This worked example follows a small protein binder as it is altered step by step against one target, a potassium transporter from an unclassified Nocardia species; the sequence used may be only one domain of it. Both the structures and the outcomes are computed: nothing was tested in the laboratory, and each effect on binding is a model's prediction.

Target sequence: MDLKITTETFGQDDQSWLASAEGTDRARTITLDLTTFTAGTHYPNGYLKSGYALKKLGSGKYGLFSVGDESAASIAGHWLTAVRVPTGATKVSGALLWHGSVLAAKCPHTVNAAGQATAKQITYF

Starting binder sequence: SLPPEEEGRLFNEFIRENRRQYERLQRAFQRFAQAGGDPPRLEREAQRLLDRLMRDFERFVRQRQ

The two are predicted to dock like this:
């Protein structure tokens, strides 16, 4: 997809899930492993919205934290920077909000209580 | 401090008003994701731009308190 569409989409991102980003160091550069996402669900128009809960993978990349993952993984933080996903891409990079407050009900997917309990640096409301 | 929902809206407004800075960060992320040559250098560049963006956002929020 061309850059014009990407630029226009960023102007419309909804960060309503972000309750607070407190502290002096609250965002980190990360790379997502898109194989943990489902394109038709999570970026059906090629646009991956901010707010997804993420888990750190053994590869050092980050993946989607889904309901059920709480038994074997922890929420490392939330995807901060919405991005246009090129067709066929297996990875994208952007920012992780690793420390702050999040409105769980405003996230673009379900972040259940058990998942919320795994996060040590995020306060959920 | 601001109500929780207001900070998210302010971030959207901040990005819109600082589109060129945000696009520069996006390009740095793209280079980091695609690089096979010098990932630590590209990671540091993206991180520096991200840190700048977050500091500028914090300032933006303070001006509206």
């Amino acid at each position: 997809m061309d850059l014009k569409i990407t630029t226009e989409t960023f102007g419309q991102d909804d960060q309503s899930w972000l309750a607070s980003a407190e502290g002096t160091d609250r965002a980190r550069t990360i790379t997502l492993d898109l194989t943990t996402f489902t394109a038709g669900t999570h970026y059906p128009n090629g646009y991956l919205k901010s707010g997804y809960a993420l888990k750190k993978l053994g590869s050092g990349k980050y993946g989607l934290f889904s309901v059920g993952d709480e038994s074997a993984a922890s929420i490392a933080g939330h995807w901060l920077t919405a991005v246009r996903v090129p067709t066929g891409a297996t990875k994208v990079s952007g920012a992780l909000l690793w420390h702050g407050s999040v409105l769980a009900a405003k996230c673009p997917h379900t972040v259940n209580a058990a998942g919320q309990a795994t996060a040590k640096q995020i306060t959920y409301f | 401090s601001l109500p929780p929902e207001e900070e998210g809206r302010l971030f959207n407004e901040f990005i819109r008003e600082n589109r060129r800075q945000y696009e520069r960060l996006q390009r740095a992320f793209q280079r980091f994701a695609q690089a096979g040559g010098d990932p630590p250098r590209l990671e540091r560049e993206a991180q520096r731009l991200l840190d700048r963006l977050m500091r500028d956002f914090e300032r933006f929020v303070r001006q509206r308190q």

The starting binder is a 65-residue bundle of three helices. All three helices meet the target, on a surface built from strand residues A27 to T31 and K91 to A95, with loops around Q15 to D25 and L80 to V83 beside them. Helix 1 lies along the loop at Q15 to S20, and its P4 reaches the target's A19 and L103. From helix 2, the binder's F29 and F32 sit against the strands, F29 touching T29, T81, S93, G94 and A95 of the target and F32 touching T29. Helix 3 adds L50, which rests on the target's A27, R28 and A95, and Q47, whose side chain hydrogen-bonds to T29 and to the backbone of A27 and T29. The center is thus largely nonpolar, with polar and charged groups around it.

The first variant is D51N, on helix 3. This substitution is computed to be favorable, and it becomes the running best. In the starting design, the binder's D51 sits close to the target's D25, and both are negatively charged. N51 is similar in size but neutral, and makes only light contact with D25 and A27. The likely reason for the gain is the loss of that repulsion. Nearby, the binder's E43 now forms a salt bridge with the target's R28, while Y22 gives up its contact with T81.

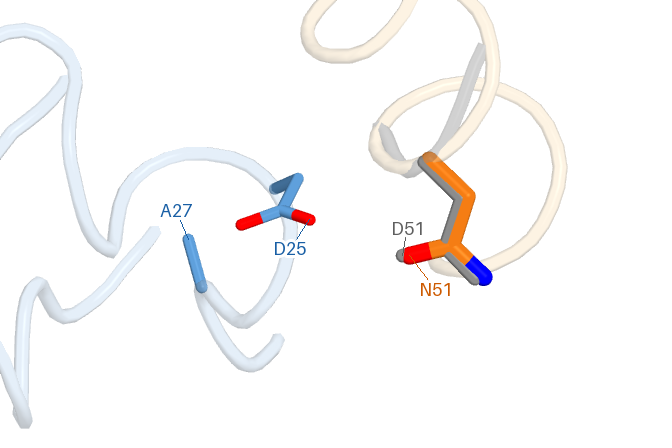
Close-up of D51N, with the old side chain in gray, the new one in orange and the target's D25 and A27 in blue. Only one of the repeated predictions is pictured each time, with dashes for its possible hydrogen bonds; some don't hold up in repeat predictions, and the text doesn't count them.

Next comes P4I + G36Y + E58R, spread over helix 1, a loop and helix 3. Together the three are computed to be favorable, and all are carried forward in the new running best. I4 still touches the target's A19 but exchanges L103 for F125. Y36 has no lasting contact with the target. The clearest change is at position 58, where a glutamate beside the target's D25 gives way to an arginine that forms a salt bridge with D25 and also touches A21. Swapping like charges for opposite ones plausibly helps, but the three substitutions were not separated, so the credit stays shared.

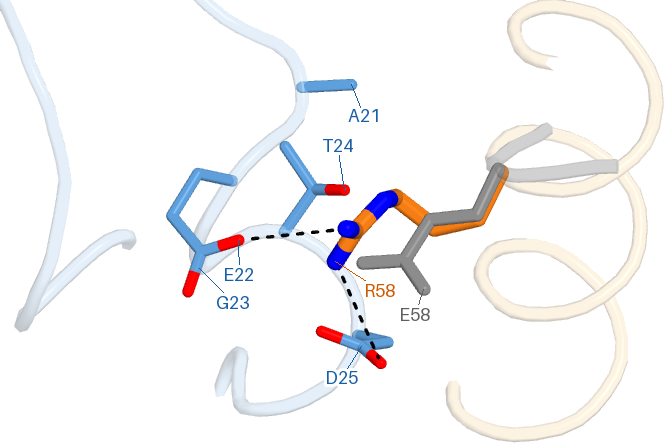
Close-up of E58R, with the target's A21, E22, G23, T24 and D25.

F11M, on helix 1, is computed to be neutral, and the running best stands. The binder's F11 rests on the target's Q15; M11 does the same and also reaches L18. Methionine is flexible and nonpolar, so it probably fills much the same role as the aromatic ring here.

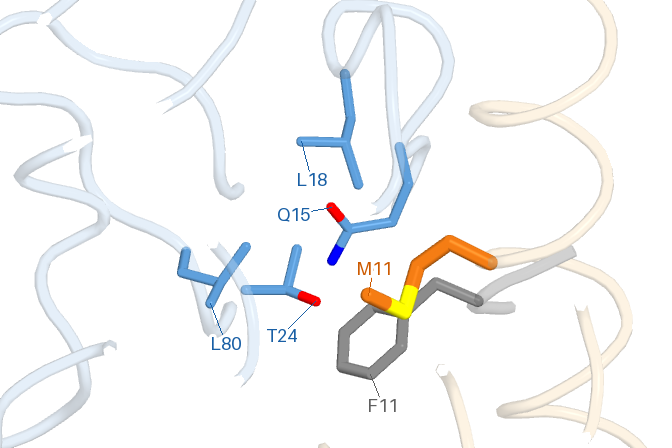
Close-up of F11M, with the target's Q15, L18, T24 and L80.

E23R, on helix 2, reverses a charge, and the computed effect is neither favorable nor unfavorable. The running best is kept. E23 only grazes the target's T6, whereas R23 lies against F10. The added contact brings no predicted gain, perhaps because it sits at the margin of the interface.

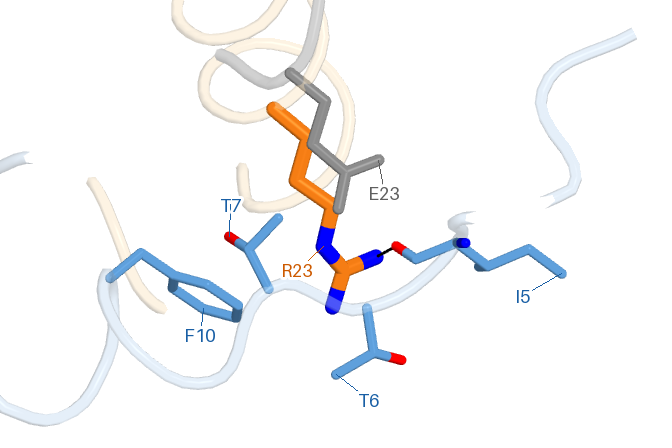
Close-up of E23R, with the target's I5, T6, T7 and F10.

With R27L, also on helix 2, binding is again computed to be essentially unchanged, so the substitution is not carried forward. R27 has a slight contact with the target's L3, and L27 has none that lasts. A side chain that meets so little of the target probably has little to lose.

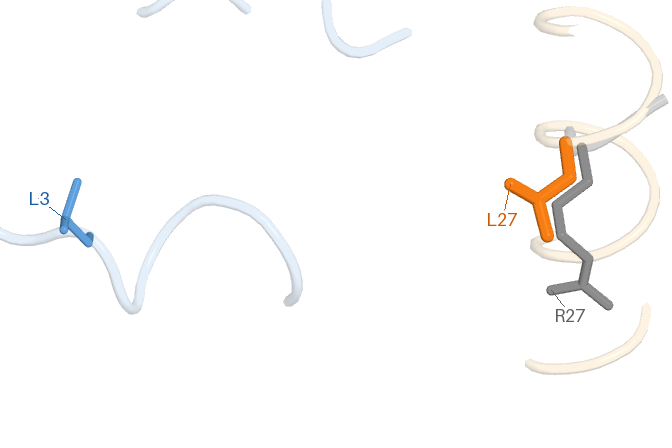
Close-up of R27L, with the target's L3.

A46S, on helix 3, is computed to be neutral as well, leaving the running best in place. Both the alanine and the serine make only a faint contact with the target's T29. The hydroxyl adds polarity but forms no recorded hydrogen bond to the target, which fits the lack of change.

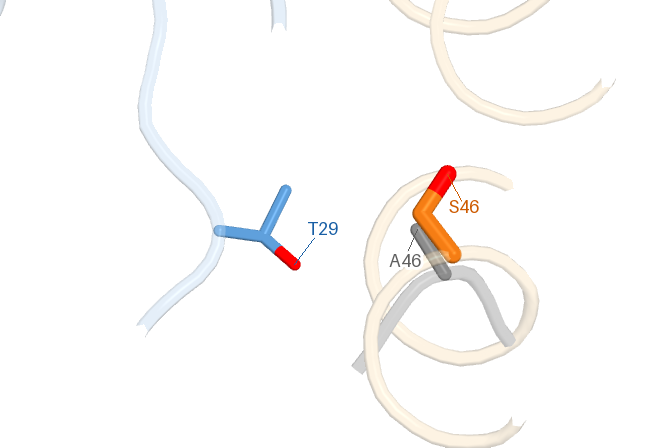
Close-up of A46S, with the target's T29.

E5D, on helix 1, shortens an acidic side chain while keeping its charge. It is computed to make no real difference, and the running best remains. E5 lightly meets the target's A19; D5 has similarly light contacts with L18, A19, S20 and L103. The binder's I4 loses its contacts with A19 and F125 in this model, yet the prediction does not suffer, and the contacts do not explain why.

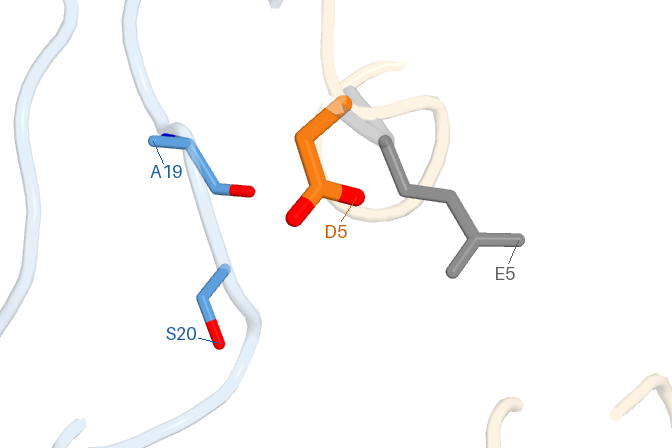
Close-up of E5D, with the target's A19 and S20.

E6D + R58E + V61A is computed to be unfavorable, and none of the three is kept. D6 loses the contact with the target's L103 and the salt bridge with K106 that E6 had. E58 brings a negative charge back beside D25 in place of the salt bridge made by R58. A61, smaller than valine, meets the target's A21 only lightly. The returning like charge is a plausible cause, but this variant alone cannot divide the blame.

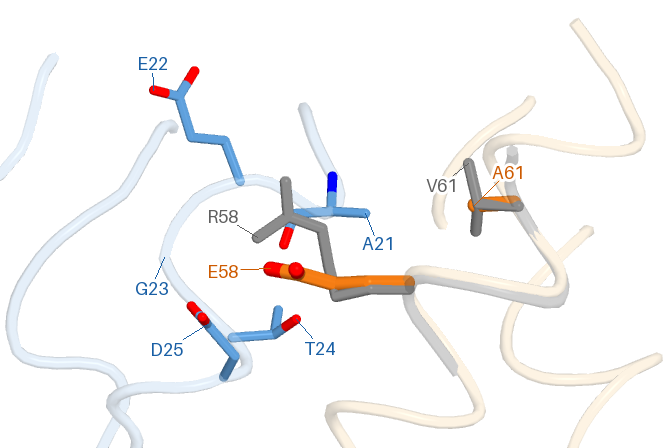
Close-up of R58E and V61A, with the target's A21, E22, G23, T24 and D25.

N12S, on helix 1, is computed to be neutral, so N12 stays. The asparagine has light contacts with the target's F10, D13 and Q15. The serine is smaller, but its side chain hydrogen-bonds to the backbone of D13. One small polar group seems able to stand in for another here.

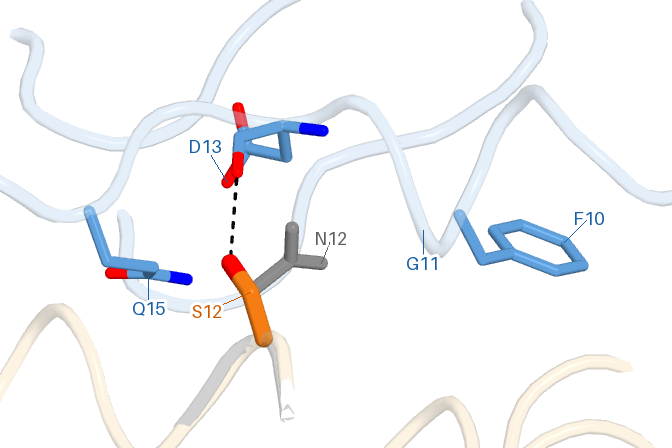
Close-up of N12S, with the target's F10, G11, D13 and Q15.

E6D now appears by itself, and it is computed to be neutral; the running best does not change. D6 again lacks the contact with the target's L103 and the salt bridge with K106. That salt bridge therefore seems to add little to the predicted binding. The result also shifts suspicion in the earlier triple variant toward R58E, V61A or the combination.

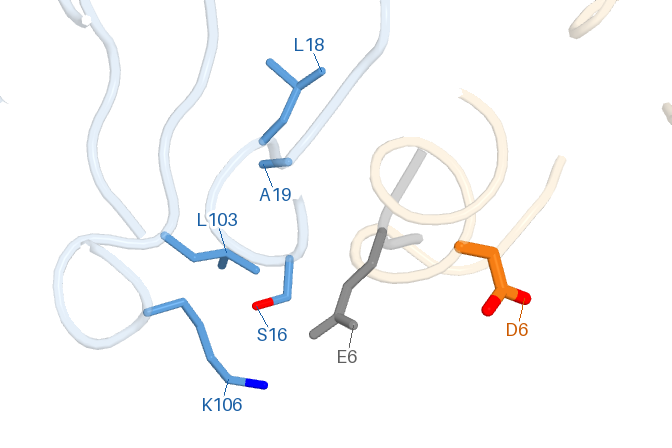
Close-up of E6D, with the target's S16, L18, A19, L103 and K106.

Y22F, on helix 2, removes a single hydroxyl. Its computed effect is neutral, and Y22 is retained. The tyrosine touches the target's F10, and its side chain hydrogen-bonds to the backbone of A82. F22 loses that hydrogen bond but keeps F10 and adds T81. The aromatic ring, common to both, may be what matters more.

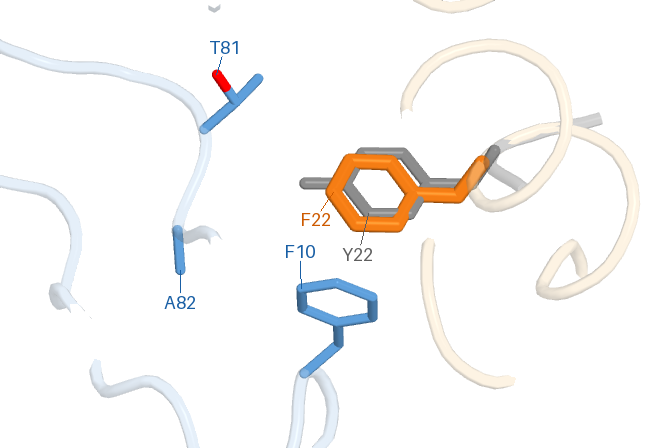
Close-up of Y22F, with the target's F10, T81 and A82.

E6F + R9I + R55H is computed to be neutral as a set, and the running best is unchanged. F6 makes no lasting contact with the target, so the salt bridge from E6 to K106 is lost once more. R9 and R55 had only slight contacts, with the target's Q15 and D25, and their replacements have none that last. These results suggest that the three positions contribute little, although opposing effects could cancel within a set.

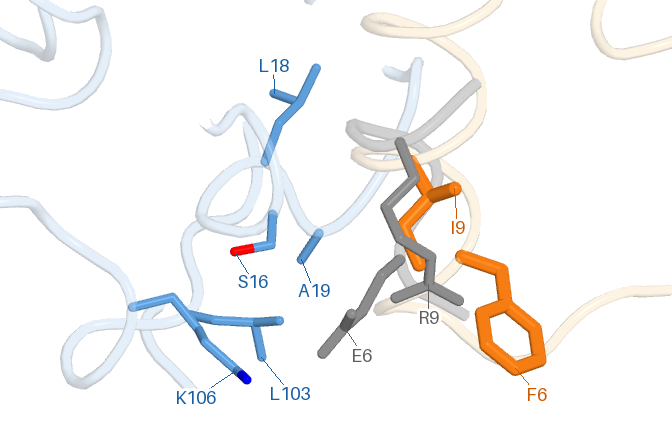
Close-up of E6F and R9I, with the target's S16, L18, A19, L103 and K106.

R9K keeps the positive charge on helix 1 and is computed to be neutral; R9 remains in the running best. The arginine's light contact with the target's Q15 disappears, and K9 has no lasting contact to replace it. So little contact at the outset probably explains the indifference.

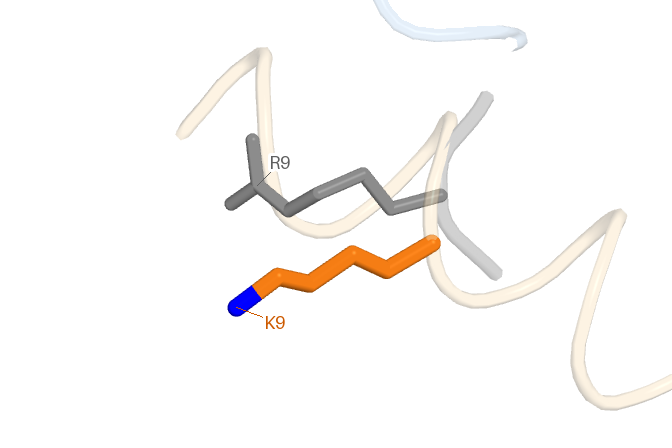
Close-up of R9K, where no target residue is close enough to be drawn.

E7G + F11M + L50F is computed to be unfavorable, and the running best is kept. E7 had touched the target's S20 and used its side chain to hydrogen-bond to the backbone of A21; G7 has no side chain, though its backbone bonds with that of A19. F50 gains L80 and T81 but loses R28, and Q47 loses its hydrogen bond to the backbone of A27. F11M was neutral alone, so suspicion falls on E7G, L50F or the combination. Glycine's missing side chain and phenylalanine's greater bulk are both possible reasons.

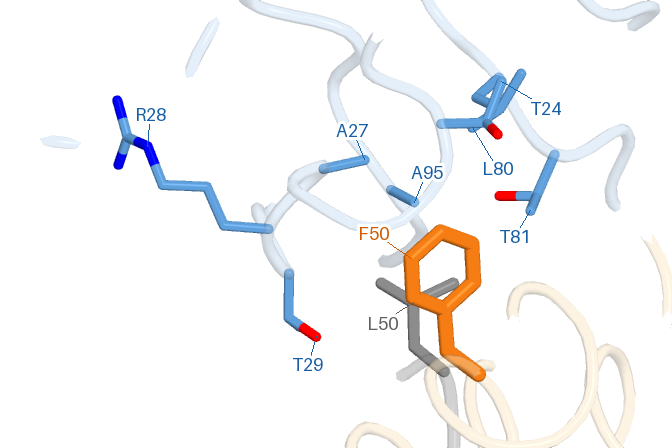
Close-up of L50F, with the target's T24, A27, R28, T29, L80, T81 and A95.

E7Y, on helix 1, is computed to be favorable, and Y7 enters the running best. E7 touched the target's S20 and hydrogen-bonded to the backbone of A21. Y7 gives up that bond but lies across A19, S20 and A21. A large aromatic ring probably suits this stretch of small residues better than a charged chain does. Elsewhere, the binder's F11 gains L80 and F57 gains L18, while I4 loses A19.

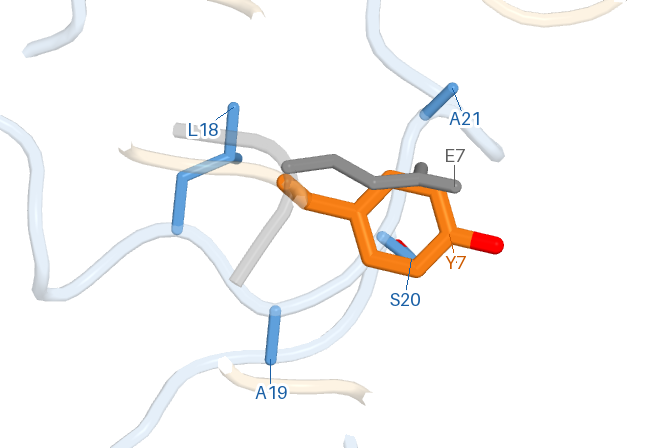
Close-up of E7Y, with the target's L18, A19, S20 and A21.

Q26E, on helix 2, is computed to be neutral, so Q26 is kept. The glutamine's side chain hydrogen-bonds to the backbone of the target's A82, but E26 only brushes that residue. The bond appears dispensable in the prediction, perhaps because the neighboring contacts hold the helix in place.

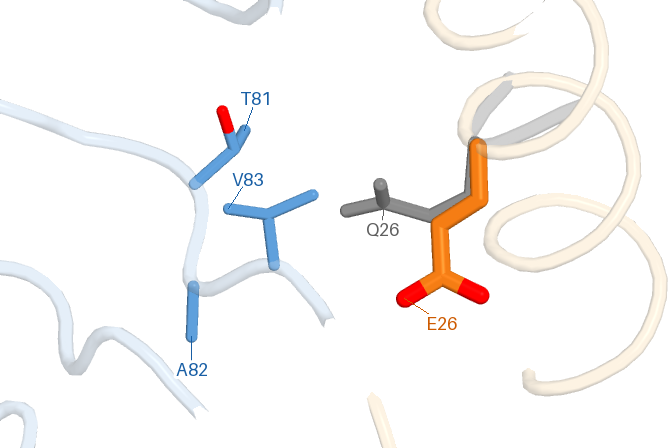
Close-up of Q26E, with the target's T81, A82 and V83.

Y7L + R19H + A33E is computed to be unfavorable, and all three are set aside. L7 still meets the target's A19, S20 and A21 and adds L18, but it has no aromatic ring. H19 makes only slight contact with T7. E33 keeps the contacts of A33 and adds a side-chain hydrogen bond to the backbone of S93, yet it also puts a charge against the strands. Either the lost ring or the added charge could be responsible, and the variant does not separate them.

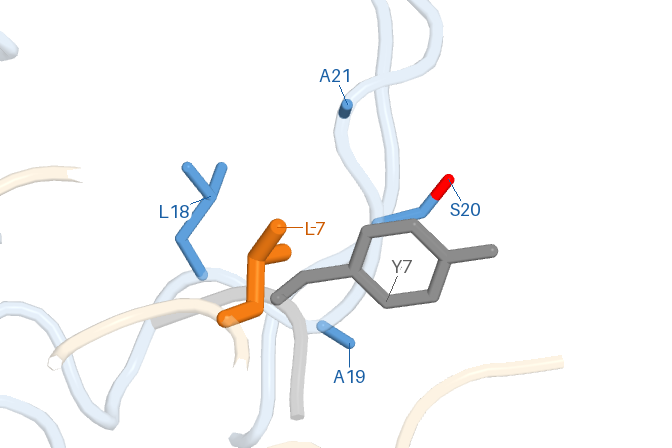
Close-up of Y7L, with the target's L18, A19, S20 and A21.

V61W, on helix 3, is computed to be strongly unfavorable, and V61 stays. Both side chains touch the target's A21, so the direct contact does not explain the result. Around it, however, Y7 loses A21, the backbone hydrogen bond between G8 and the target's L18 disappears, and F11 loses L18. Tryptophan's much greater size may be pushing the neighboring parts out of place.

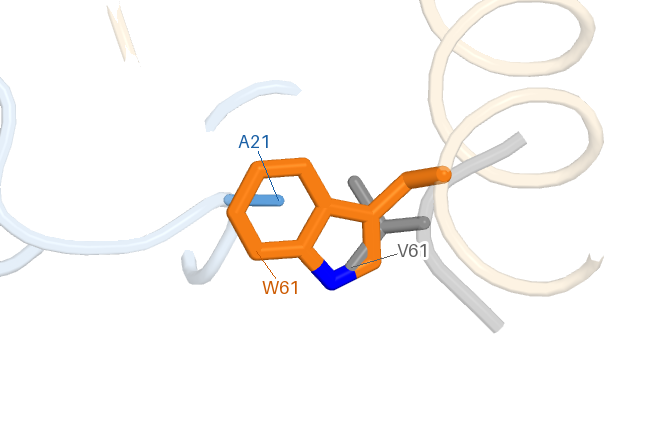
Close-up of V61W, with the target's A21.

The best design overall is therefore the starting binder with P4I, E7Y, G36Y, D51N and E58R, and it is predicted to be far better than the start.

Best binder sequence: SLPIEEYGRLFNEFIRENRRQYERLQRAFQRFAQAYGDPPRLEREAQRLLNRLMRDFRRFVRQRQ

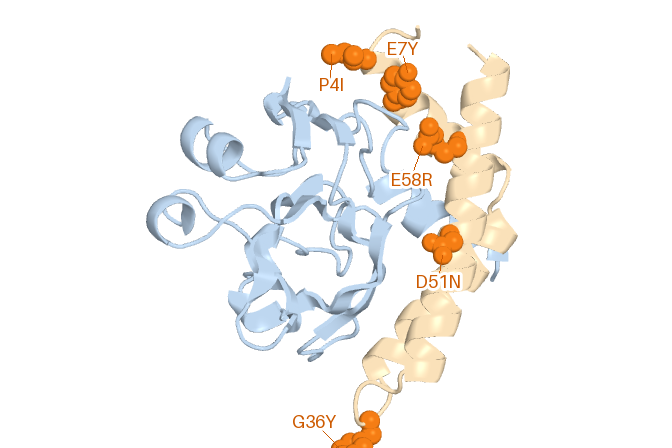
The whole complex, with the target in pale blue, the binder in pale orange and the side chains that differ from the starting design as orange spheres.

What the predictions favor on this target is a nonpolar core with the right charges at its edge. In the best design, the binder's F29, F32 and L50 cover the target's strands, and M54 and F57 extend that cover to L80, L18, A21 and T24. Of these, only L50 was varied, and only within a set, so the importance of the others is read from their contacts.

Beside the target's acidic D25, negative charge is best avoided. Neutral asparagine at position 51 is supported on its own; arginine at 58 is supported too, but only through sets of substitutions. Along A19 to A21, the predictions favor a broad aromatic side chain at position 7: tyrosine improves on glutamate, while glycine and leucine appear only in unfavorable sets. Next to it, position 61 wants something modest in size, such as valine. Tryptophan is predicted to be far too costly there, and alanine remains uncertain.

Position 11 accepts either phenylalanine or methionine. Small, uncharged A33 is the safer choice against V92 and S93, though glutamate there was never tested alone. At positions 5, 6, 9, 12, 22, 23, 26, 27 and 46, the single substitutions tried are predicted to change little, even where a salt bridge or hydrogen bond is lost. An extra polar contact at the margin is thus no guarantee of a gain; the predictions reward relieving like charges and filling the surface without crowding it.